# Changing an antibody Fv against a CRISPR-associated protein

The target is a CRISPR-associated protein from Bacillota.

Target sequence: MFINFSNHPHALWSAEQQTAAQRYGTVVDLAFPAIDPAADEAALDSLATVYADHILHLNPDAVLCQGECTFVYRVVQRLEAAGIPTLAACSRRKSQETTYPDGSTLKRSIFAFAGFRRYGSP

Starting Fv, numbered sequentially along each chain: VH: QVQLVQSGAEVKKPGASVKVSCKASGYTFTYTLINWMRQAPGQGLEWMGWIFNQNALTTYADKFQGRVTFTLDTSISTAYMELSRLRSDDTAVYYCARSVYGDRTYIAYWGQGTLVTVSS VL: DVVMTQSPLSLPVTLGQPASISCRSSQSLLNFKGINVLHWYLQKPGQSPQLLIYLASNRASGVPDRFSGSGSGTDFTLKISRVEAEDVGVYYCMQNNYFPYTFGQGTKLEIK

Here is the predicted structure of the unmutated complex.
């Protein structure tokens, strides 16, 4: 089982990202909570405990954990301490240039999935 | 003052279902785990699972998976436990209890208990 | 499942004397922060359980200072320095470091 703990349902991922996650097993979405900017550290610790305990009970092979940094850090600490590989999606910035028939160009940045990277053991 | 008030005792036949309510008062009904435990007559305590009142995220002990359902009605600050396909060995006092949060959650406040008797 | 083993299961005590209850877990209850995820409850006759000690050694609000908890890892102790009549009941240790959460068998404390 691969748990997608992020703000983006796995159905919306690129084919590359879906394939990379499926190497771990069936992808299951877990909705990432809204993090109140006024929440103190104790509230974040409590929320991280709730989600980490829930995830650990499901006994996944890997977890994508991506969202608000201070909460993600707390969840990653708990999951990695239990030996669950916890990952972030890496992106590569690519320049895309479109030339129109009048000779004008539009240049923009796009981000393409480049792989998963493990946060690491605490 | 934190209070958890449970519904009254019930008598059921084998194969029936039971739904126990747990009404919370005296605290904000947010960021709260409501745990469910049971205690058979003359026996120890057994944890059944919890529900997170923020979003109804639910965790069941494997023994009860497929027979138990936890739900919430946040408009009246009430949690529910429904146990189906009752057997005589489900006769117990059922407790709801609120967790307190920190680096590790712990169960602090208990309801008064609800006796469920399953007999033919 | 983590097995919680209490000793003794029956504890008759003379009023005013100390009491000690042991709890052993089948796995270490230290979490990744070095915190012992072990709690003690008292169930008085005809009542629901009440929290006495959380995280091995912290007294819950309103719990008298004659109650103390100690231990680490797999071995834990609840002590009552001077037993009073209101201390009668069944004492449970409980862990929530691992799913499912598990309780000890209980220790029945009585005044002899």
């Amino acid at each position: 089982m691969f748990i997608n703990f992020s703000n983006h349902p796995h159905a919306l991922w690129s084919a590359e990202q879906q394939t990379a996650a499926q190497r771990y097993g069936t992808v299951v979405d877990l909705a990432f909570p809204a993090i109140d900017p006024a929440a103190d550290e104790a509230a974040l610790d409590s929320l991280a405990t709730v989600y980490a305990d829930h995830i650990l009970h499901l006994n996944p092979d890997a977890v994508l954990c991506q969202g608000e940094c201070t909460f993600v850090y707390r969840v990653v600490q708990r999951l990695e301490a239990a030996g669950i590989p916890t990952l972030a999606a890496c992106s590569r910035r690519k320049s895309q240039e479109t030339t129109y028939p009048d000779g004008s160009t539009l240049k923009r940045s796009i981000f393409a999935f480049a792989g998963f990277r493990r946060y690491g053991s605490p | 003052q934190v209070q958890l008030v449970q519904s009254g005792a019930e008598v059921k036949k084998p194969g029936a279902s039971v739904k126990v309510s747990c009404k919370a008062s005296g605290y904000t009904f947010t960021y709260t785990l409501i745990n469910w435990m049971r205690q058979a007559p003359g026996q120890g305590l057994e944890w059944m699972g919890w529900i997170f009142n923020q979003n109804a995220l639910t965790t069941y002990a494997d023994k009860f998976q497929g027979r138990v359902t936890f739900t919430l009605d946040t408009s009246i600050s009430t949690a529910y436990m429904e146990l189906s396909r009752l057997r005589s060995d489900d006769t117990a006092v059922y407790y709801c209890a609120r967790s307190v949060y920190g680096d590790r959650t712990y169960i602090a406040y208990w309801g008064q208990g609800t006796l469920v008797t399953v007999s033919s | 499942d983590v097995v919680m083993t209490q000793s003794p299961l029956s504890l008759p005590v003379t009023l005013g004397q100390p009491a000690s209850i042991s709890c052993r877990s089948s796995q270490s209850l230290l979490n990744f922060k070095g915190i012992n995820v072990l709690h003690w409850y008292l169930q008085k006759p005809g009542q629901s359980p009440q929290l006495l000690i959380y995280l091995a050694s912290n007294r819950a609000s309103g719990v008298p200072d004659r109650f103390s908890g100690s231990g680490s890892g797999t071995d834990f102790t609840l002590k009552i320095s001077r037993v009073e009549a209101e201390d009668v009941g069944v004492y449970y240790c409980m862990q929530n470091n691992y799913f499912p959460y598990t309780f000890g068998q209980g220790t029945k404390l009585e005044i002899k």

All structures and outcomes here are computed predictions, untested by experiment.

## Round 1: heavy N55F

With heavy N55F, predicted binding is weaker, and the starting design remains the running best. Heavy Asn55, in CDR-H2, hydrogen bonds to target Tyr51. A phenylalanine side chain is larger and cannot make that bond, which may explain the loss, although the variant's placement is too uncertain to show new contacts.

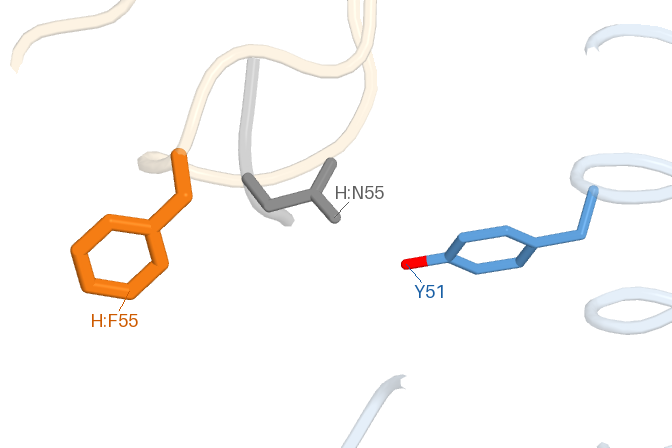
Heavy N55F beside target Tyr51, with the old side chain in gray, the new one in orange and the target in blue. Only one of the repeated predictions is pictured each time, with dashes for its possible hydrogen bonds; some don't hold up in repeat predictions, and the text doesn't count them.

## Round 2: heavy Y101N and D103Y

The CDR-H3 pair heavy Y101N and D103Y comes out behind in the prediction and is dropped. Heavy Tyr101 rests against target Ser46, which the smaller asparagine only grazes. Tyrosine at heavy 103 removes a negative charge near target Asp45, but merely brushes Asp45 and Arg78 and loses a backbone hydrogen bond to target Thr49. The backbone bond from heavy Tyr60 to target His57 also disappears. These losses may outweigh any relief of repulsion.

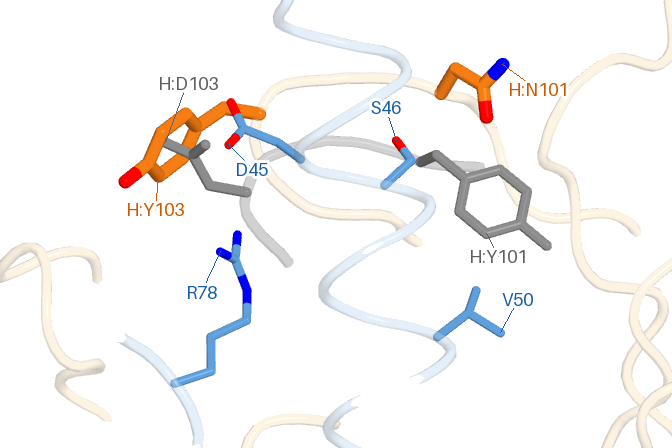
Heavy Y101N and D103Y with target Asp45, Ser46, Val50 and Arg78.

## Round 3: heavy G102E

Heavy G102E leaves predicted binding essentially unchanged and is not kept. Heavy Gly102 makes a backbone hydrogen bond to target Ser46, whereas glutamate finds no lasting partner. Meanwhile heavy Tyr101 settles against target Asp45, and heavy Asp103 no longer sits close to that like charge, so gains and losses may cancel.

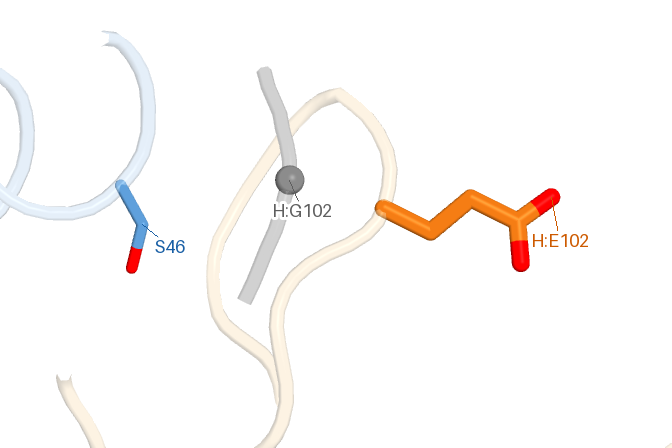
Heavy G102E beside target Ser46.

## Round 4: heavy R104K

Predicted affinity stays about level with heavy R104K, so the running best stands. Heavy Arg104, in CDR-H3, forms a salt bridge with target Asp53. The shorter lysine keeps the charge but makes no consistent contact, suggesting that this bridge contributes little.

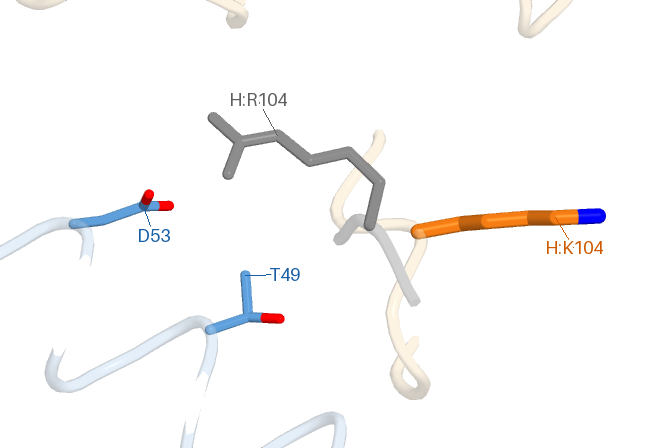
Heavy R104K with target Thr49 and Asp53.

## Round 5: heavy Q54Y and G102N

With heavy Q54Y and G102N, the modelled interface improves, and both enter the running best. Heavy Gln54, in CDR-H2, has no regular partner, but tyrosine reaches a target loop and hydrogen bonds to the backbone of Ala34. Heavy Asn102 only grazes target Ser46, losing the bond that glycine makes. The tyrosine's reach is a plausible source of the gain, but neither change is tested alone.

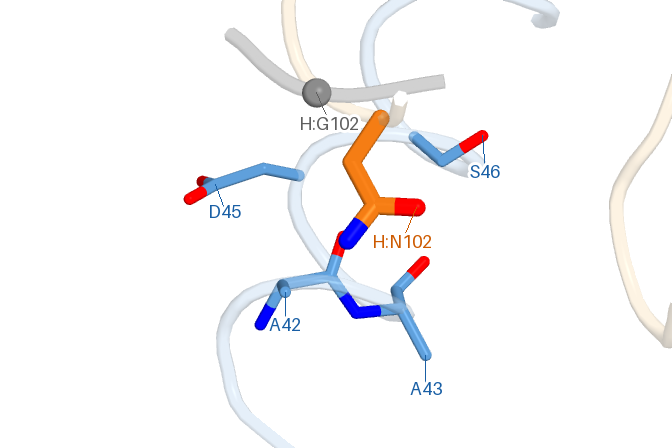
Heavy G102N with target Ala42, Ala43, Asp45 and Ser46.

## Round 6: heavy T59N

Heavy T59N reduces predicted binding and is set aside. Heavy Thr59, in CDR-H2, hydrogen bonds to target His54 and lies against target His57. Asparagine preserves only the bond. Heavy Tyr60 also loses its backbone bond to target His57, and light Phe99 its contact with target Asp53. Threonine's branched shape therefore seems to matter alongside its polarity.

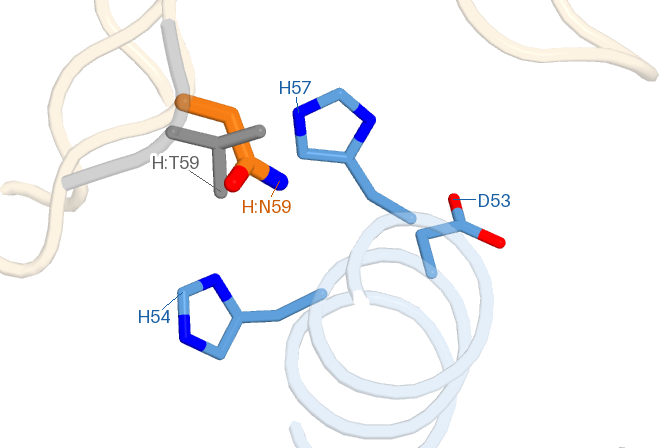
Heavy T59N with target Asp53, His54 and His57.

## Round 7: heavy L33I and light F32L

Combining heavy L33I with light F32L makes predicted affinity fall sharply, and neither is kept. In the running best, heavy Leu33 in CDR-H1 meets target Val50, while light Phe32 in CDR-L1 covers Gln77, Arg78 and Ala81 on a target helix. The variant cannot be placed reliably. Either the altered branching or the loss of the broad ring could spoil the fit.

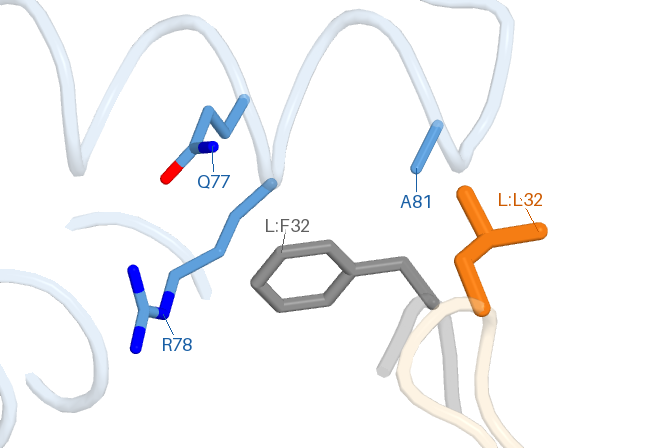
Light F32L, overlaid on the earlier design's pose, with target Gln77, Arg78 and Ala81.

## Round 8: heavy L57M and light Y101F

Heavy L57M with light Y101F comes out behind the running best in the prediction. Methionine retains leucine's CDR-H2 contacts with target Tyr51 and His54. Light Tyr101, in CDR-L3, loses its hydroxyl and its faint contact with target Asp53, while heavy Trp50 shifts from target Val50 to Asp53. Giving up a nonpolar partner may be costly, but the shift cannot be assigned to either change.

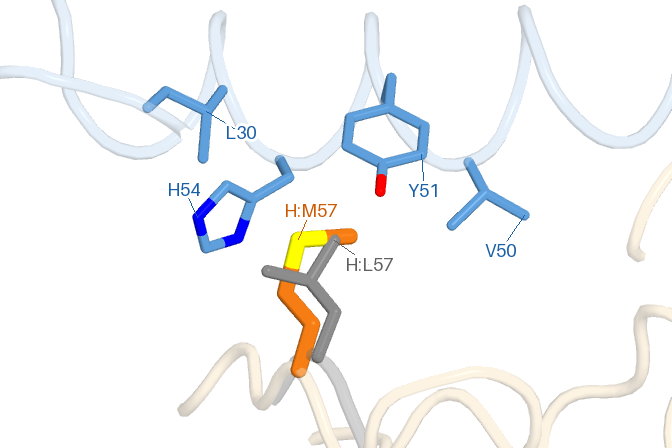
Heavy L57M with target Leu30, Val50, Tyr51 and His54.

## Round 9: heavy Y31F and L33Y

After heavy Y31F and L33Y, the modelled interface deteriorates greatly, and the pair is discarded. In CDR-H1 of the running best, heavy Tyr31 lies against target Ala43 and Leu47, and heavy Leu33 against target Val50. No dependable arrangement emerges for the variant. A tyrosine may be too bulky beside Val50, though the hydroxyl removed from heavy 31 could also matter.

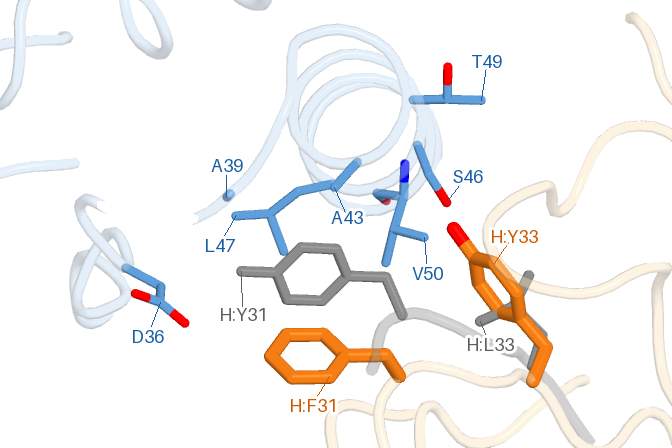
Heavy Y31F and L33Y, overlaid on the earlier design's pose, with target residues including Ala43, Leu47 and Val50.

## Round 10: heavy Y31G and F52Y

Heavy Y31G and F52Y give much weaker predicted binding and are not carried forward. Glycine at heavy 31 gives up the contacts with target Ala43 and Leu47. Tyrosine at heavy 52, in CDR-H2, still meets target Leu47 and Val50, but brings a polar hydroxyl to a nonpolar patch. The missing ring is the more visible loss, although both changes may contribute.

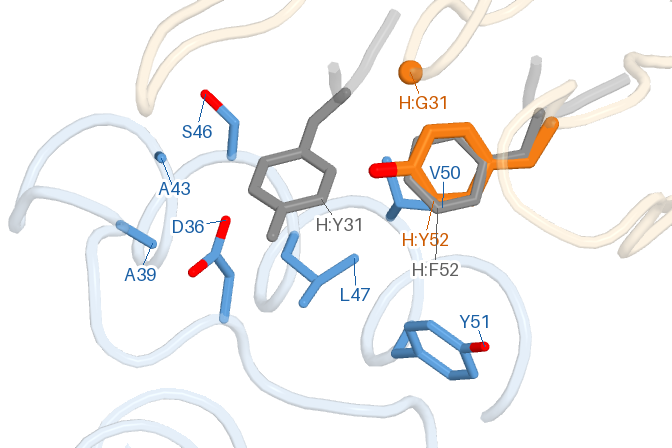
Heavy Y31G and F52Y with target residues including Ala43, Leu47, Val50 and Tyr51.

## Round 11: heavy L57E and T59E

With heavy L57E and T59E, predicted affinity falls far below that of the running best. The original leucine and threonine together cover target Tyr51, His54 and His57. The variant's contacts are uncertain, but two carboxylates would be costly to strip of water and probably fit these rings poorly.

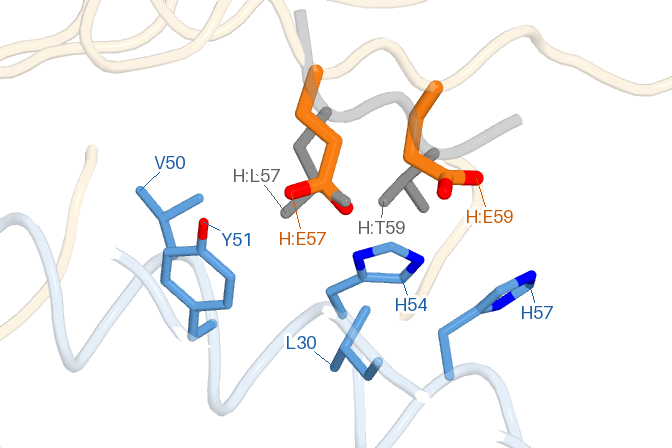
Heavy L57E and T59E with target residues including Tyr51, His54 and His57.

## Round 12: heavy Y31T and light F32M

Heavy Y31T with light F32M comes out far behind in the prediction and is dropped. The pair removes two aromatic rings, one from target Ala43 and Leu47, the other from target Gln77, Arg78 and Ala81. There is no trustworthy structure of the new complex, but a short threonine and a flexible methionine may be poor substitutes for those flat surfaces.

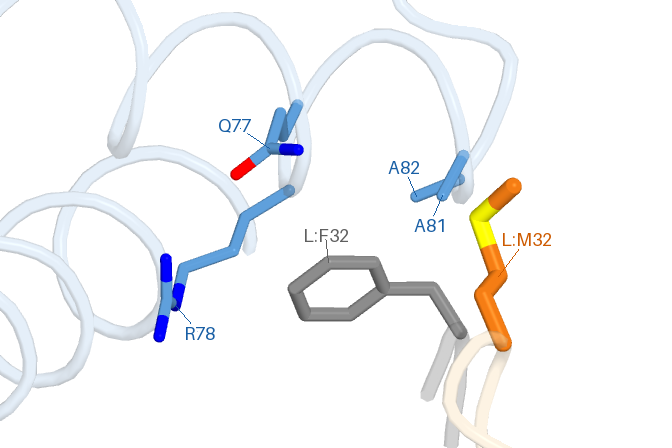
Light F32M, overlaid on the earlier design's pose, with target Gln77, Arg78, Ala81 and Ala82.

## Round 13: heavy N55D and light L30V

With heavy N55D and light L30V, predicted binding is stronger, and both join the running best. Aspartate resembles asparagine in shape and keeps the hydrogen bond to target Tyr51, perhaps as a better acceptor. Nearby, heavy Phe52 gains contact with target Tyr51, and heavy Tyr54 with target Leu47. Light 30, in CDR-L1, has no persistent target contact before or after, though an indirect contribution remains possible.

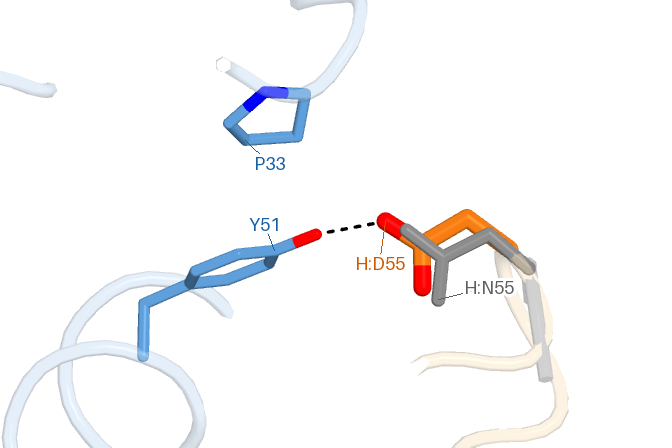
Heavy N55D with target Pro33 and Tyr51.

## Round 14: light F99L

Light F99L raises predicted affinity and becomes part of the running best. This CDR-L3 position touches target Asp53 and His57 with either side chain, so its own contacts do not explain the gain. Elsewhere, light Lys33 gains a salt bridge to target Asp45, and heavy Asn102 a backbone hydrogen bond to target Ser46. Heavy Tyr31 loses its backbone bond to that serine, while heavy Tyr101 and Arg104 leave target Asp45 and Thr49, respectively. The smaller leucine may let the loops settle more favorably.

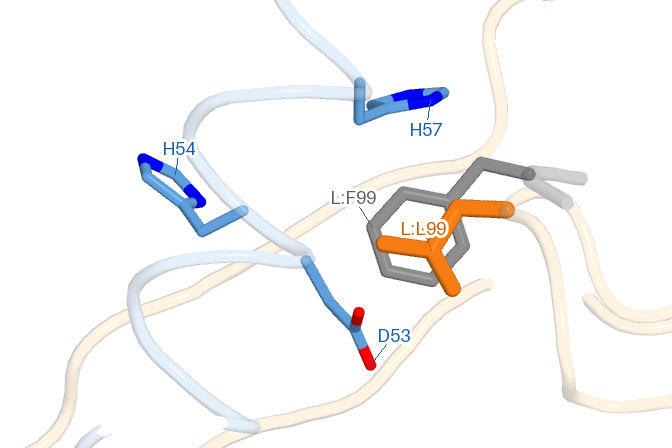
Light F99L with target Asp53, His54 and His57.

## Round 15: heavy D103G and light L99F

When heavy D103G accompanies light L99F, predicted binding is reduced, and neither is retained. Heavy Asp103 only skims target Asp45 and Ser46, and glycine holds no contact. The restored light Phe99 still meets target Asp53 and His57, but the new bonds of light Lys33 and heavy Asn102 vanish. Heavy Tyr31 and Tyr101 recover their earlier contacts, and heavy Arg104 forms a salt bridge to target Asp53. Since this largely reverses round 14, phenylalanine is a likely contributor, while the glycine's effect is unresolved.

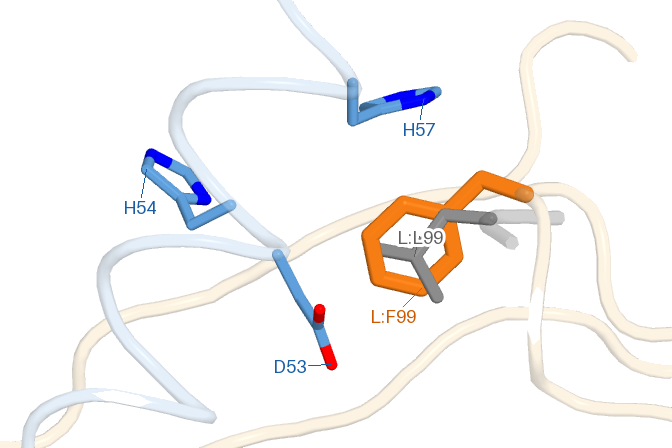
Light L99F with target Asp53, His54 and His57.

## Round 16: heavy D55L and L57M

Heavy D55L and L57M make predicted binding much weaker, leaving the running best in place. Heavy Asp55 hydrogen bonds to target Tyr51, and heavy Leu57 rests on target Tyr51 and His54. The variant has no reliable placement. Leucine at heavy 55 cannot supply the side-chain bond, echoing round 1, but methionine also appears in the losing pair of round 8 and may share the cost.

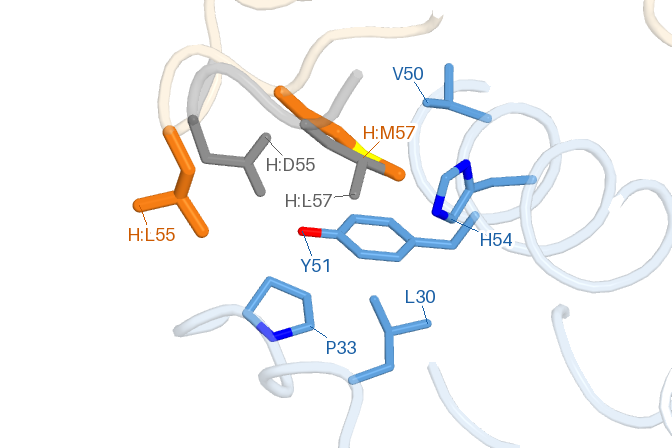
Heavy D55L and L57M with target residues including Pro33, Tyr51 and His54.

## The final design and its target

The overall best is the design from round 14, carrying heavy Q54Y, N55D and G102N with light L30V and F99L. It comes out far ahead of the start in the prediction, and its interface is modelled with confidence.

Final sequence: VH: QVQLVQSGAEVKKPGASVKVSCKASGYTFTYTLINWMRQAPGQGLEWMGWIFNYDALTTYADKFQGRVTFTLDTSISTAYMELSRLRSDDTAVYYCARSVYNDRTYIAYWGQGTLVTVSS VL: DVVMTQSPLSLPVTLGQPASISCRSSQSLVNFKGINVLHWYLQKPGQSPQLLIYLASNRASGVPDRFSGSGSGTDFTLKISRVEAEDVGVYYCMQNNYLPYTFGQGTKLEIK

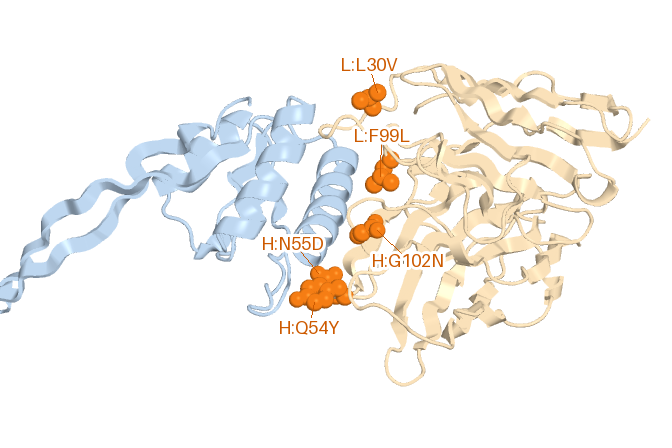
The final complex, with the target in pale blue, the binder in pale orange and side chains that differ from the start as orange spheres.

The predictions favor aromatic and nonpolar cover along the target's helical face at Ala43, Leu47, Val50 and Tyr51, supplied by heavy Tyr31, Leu33, Trp50, Phe52 and Leu57. Light Phe32 adds a ring against target Gln77 and Arg78. Every variant altering one of these residues falls behind, although all are paired changes and heavy Trp50 is never varied.

Around this core, the predictions favor well-placed polar groups: tyrosine at heavy 54 for the backbone of target Ala34, a small acceptor such as aspartate at heavy 55 for target Tyr51, and threonine at heavy 59 for target His54 and His57. Leucine is preferred to phenylalanine at light 99, where it comes with a salt bridge from light Lys33 to target Asp45. Heavy 102 and 104 appear more tolerant.

On the same predicted evidence, the things to avoid are hydrophobic side chains at heavy 55, paired negative charges at heavy 57 and 59, reshaping the leucines at heavy 33 and 57, and removing the rings at heavy 31 and light 32.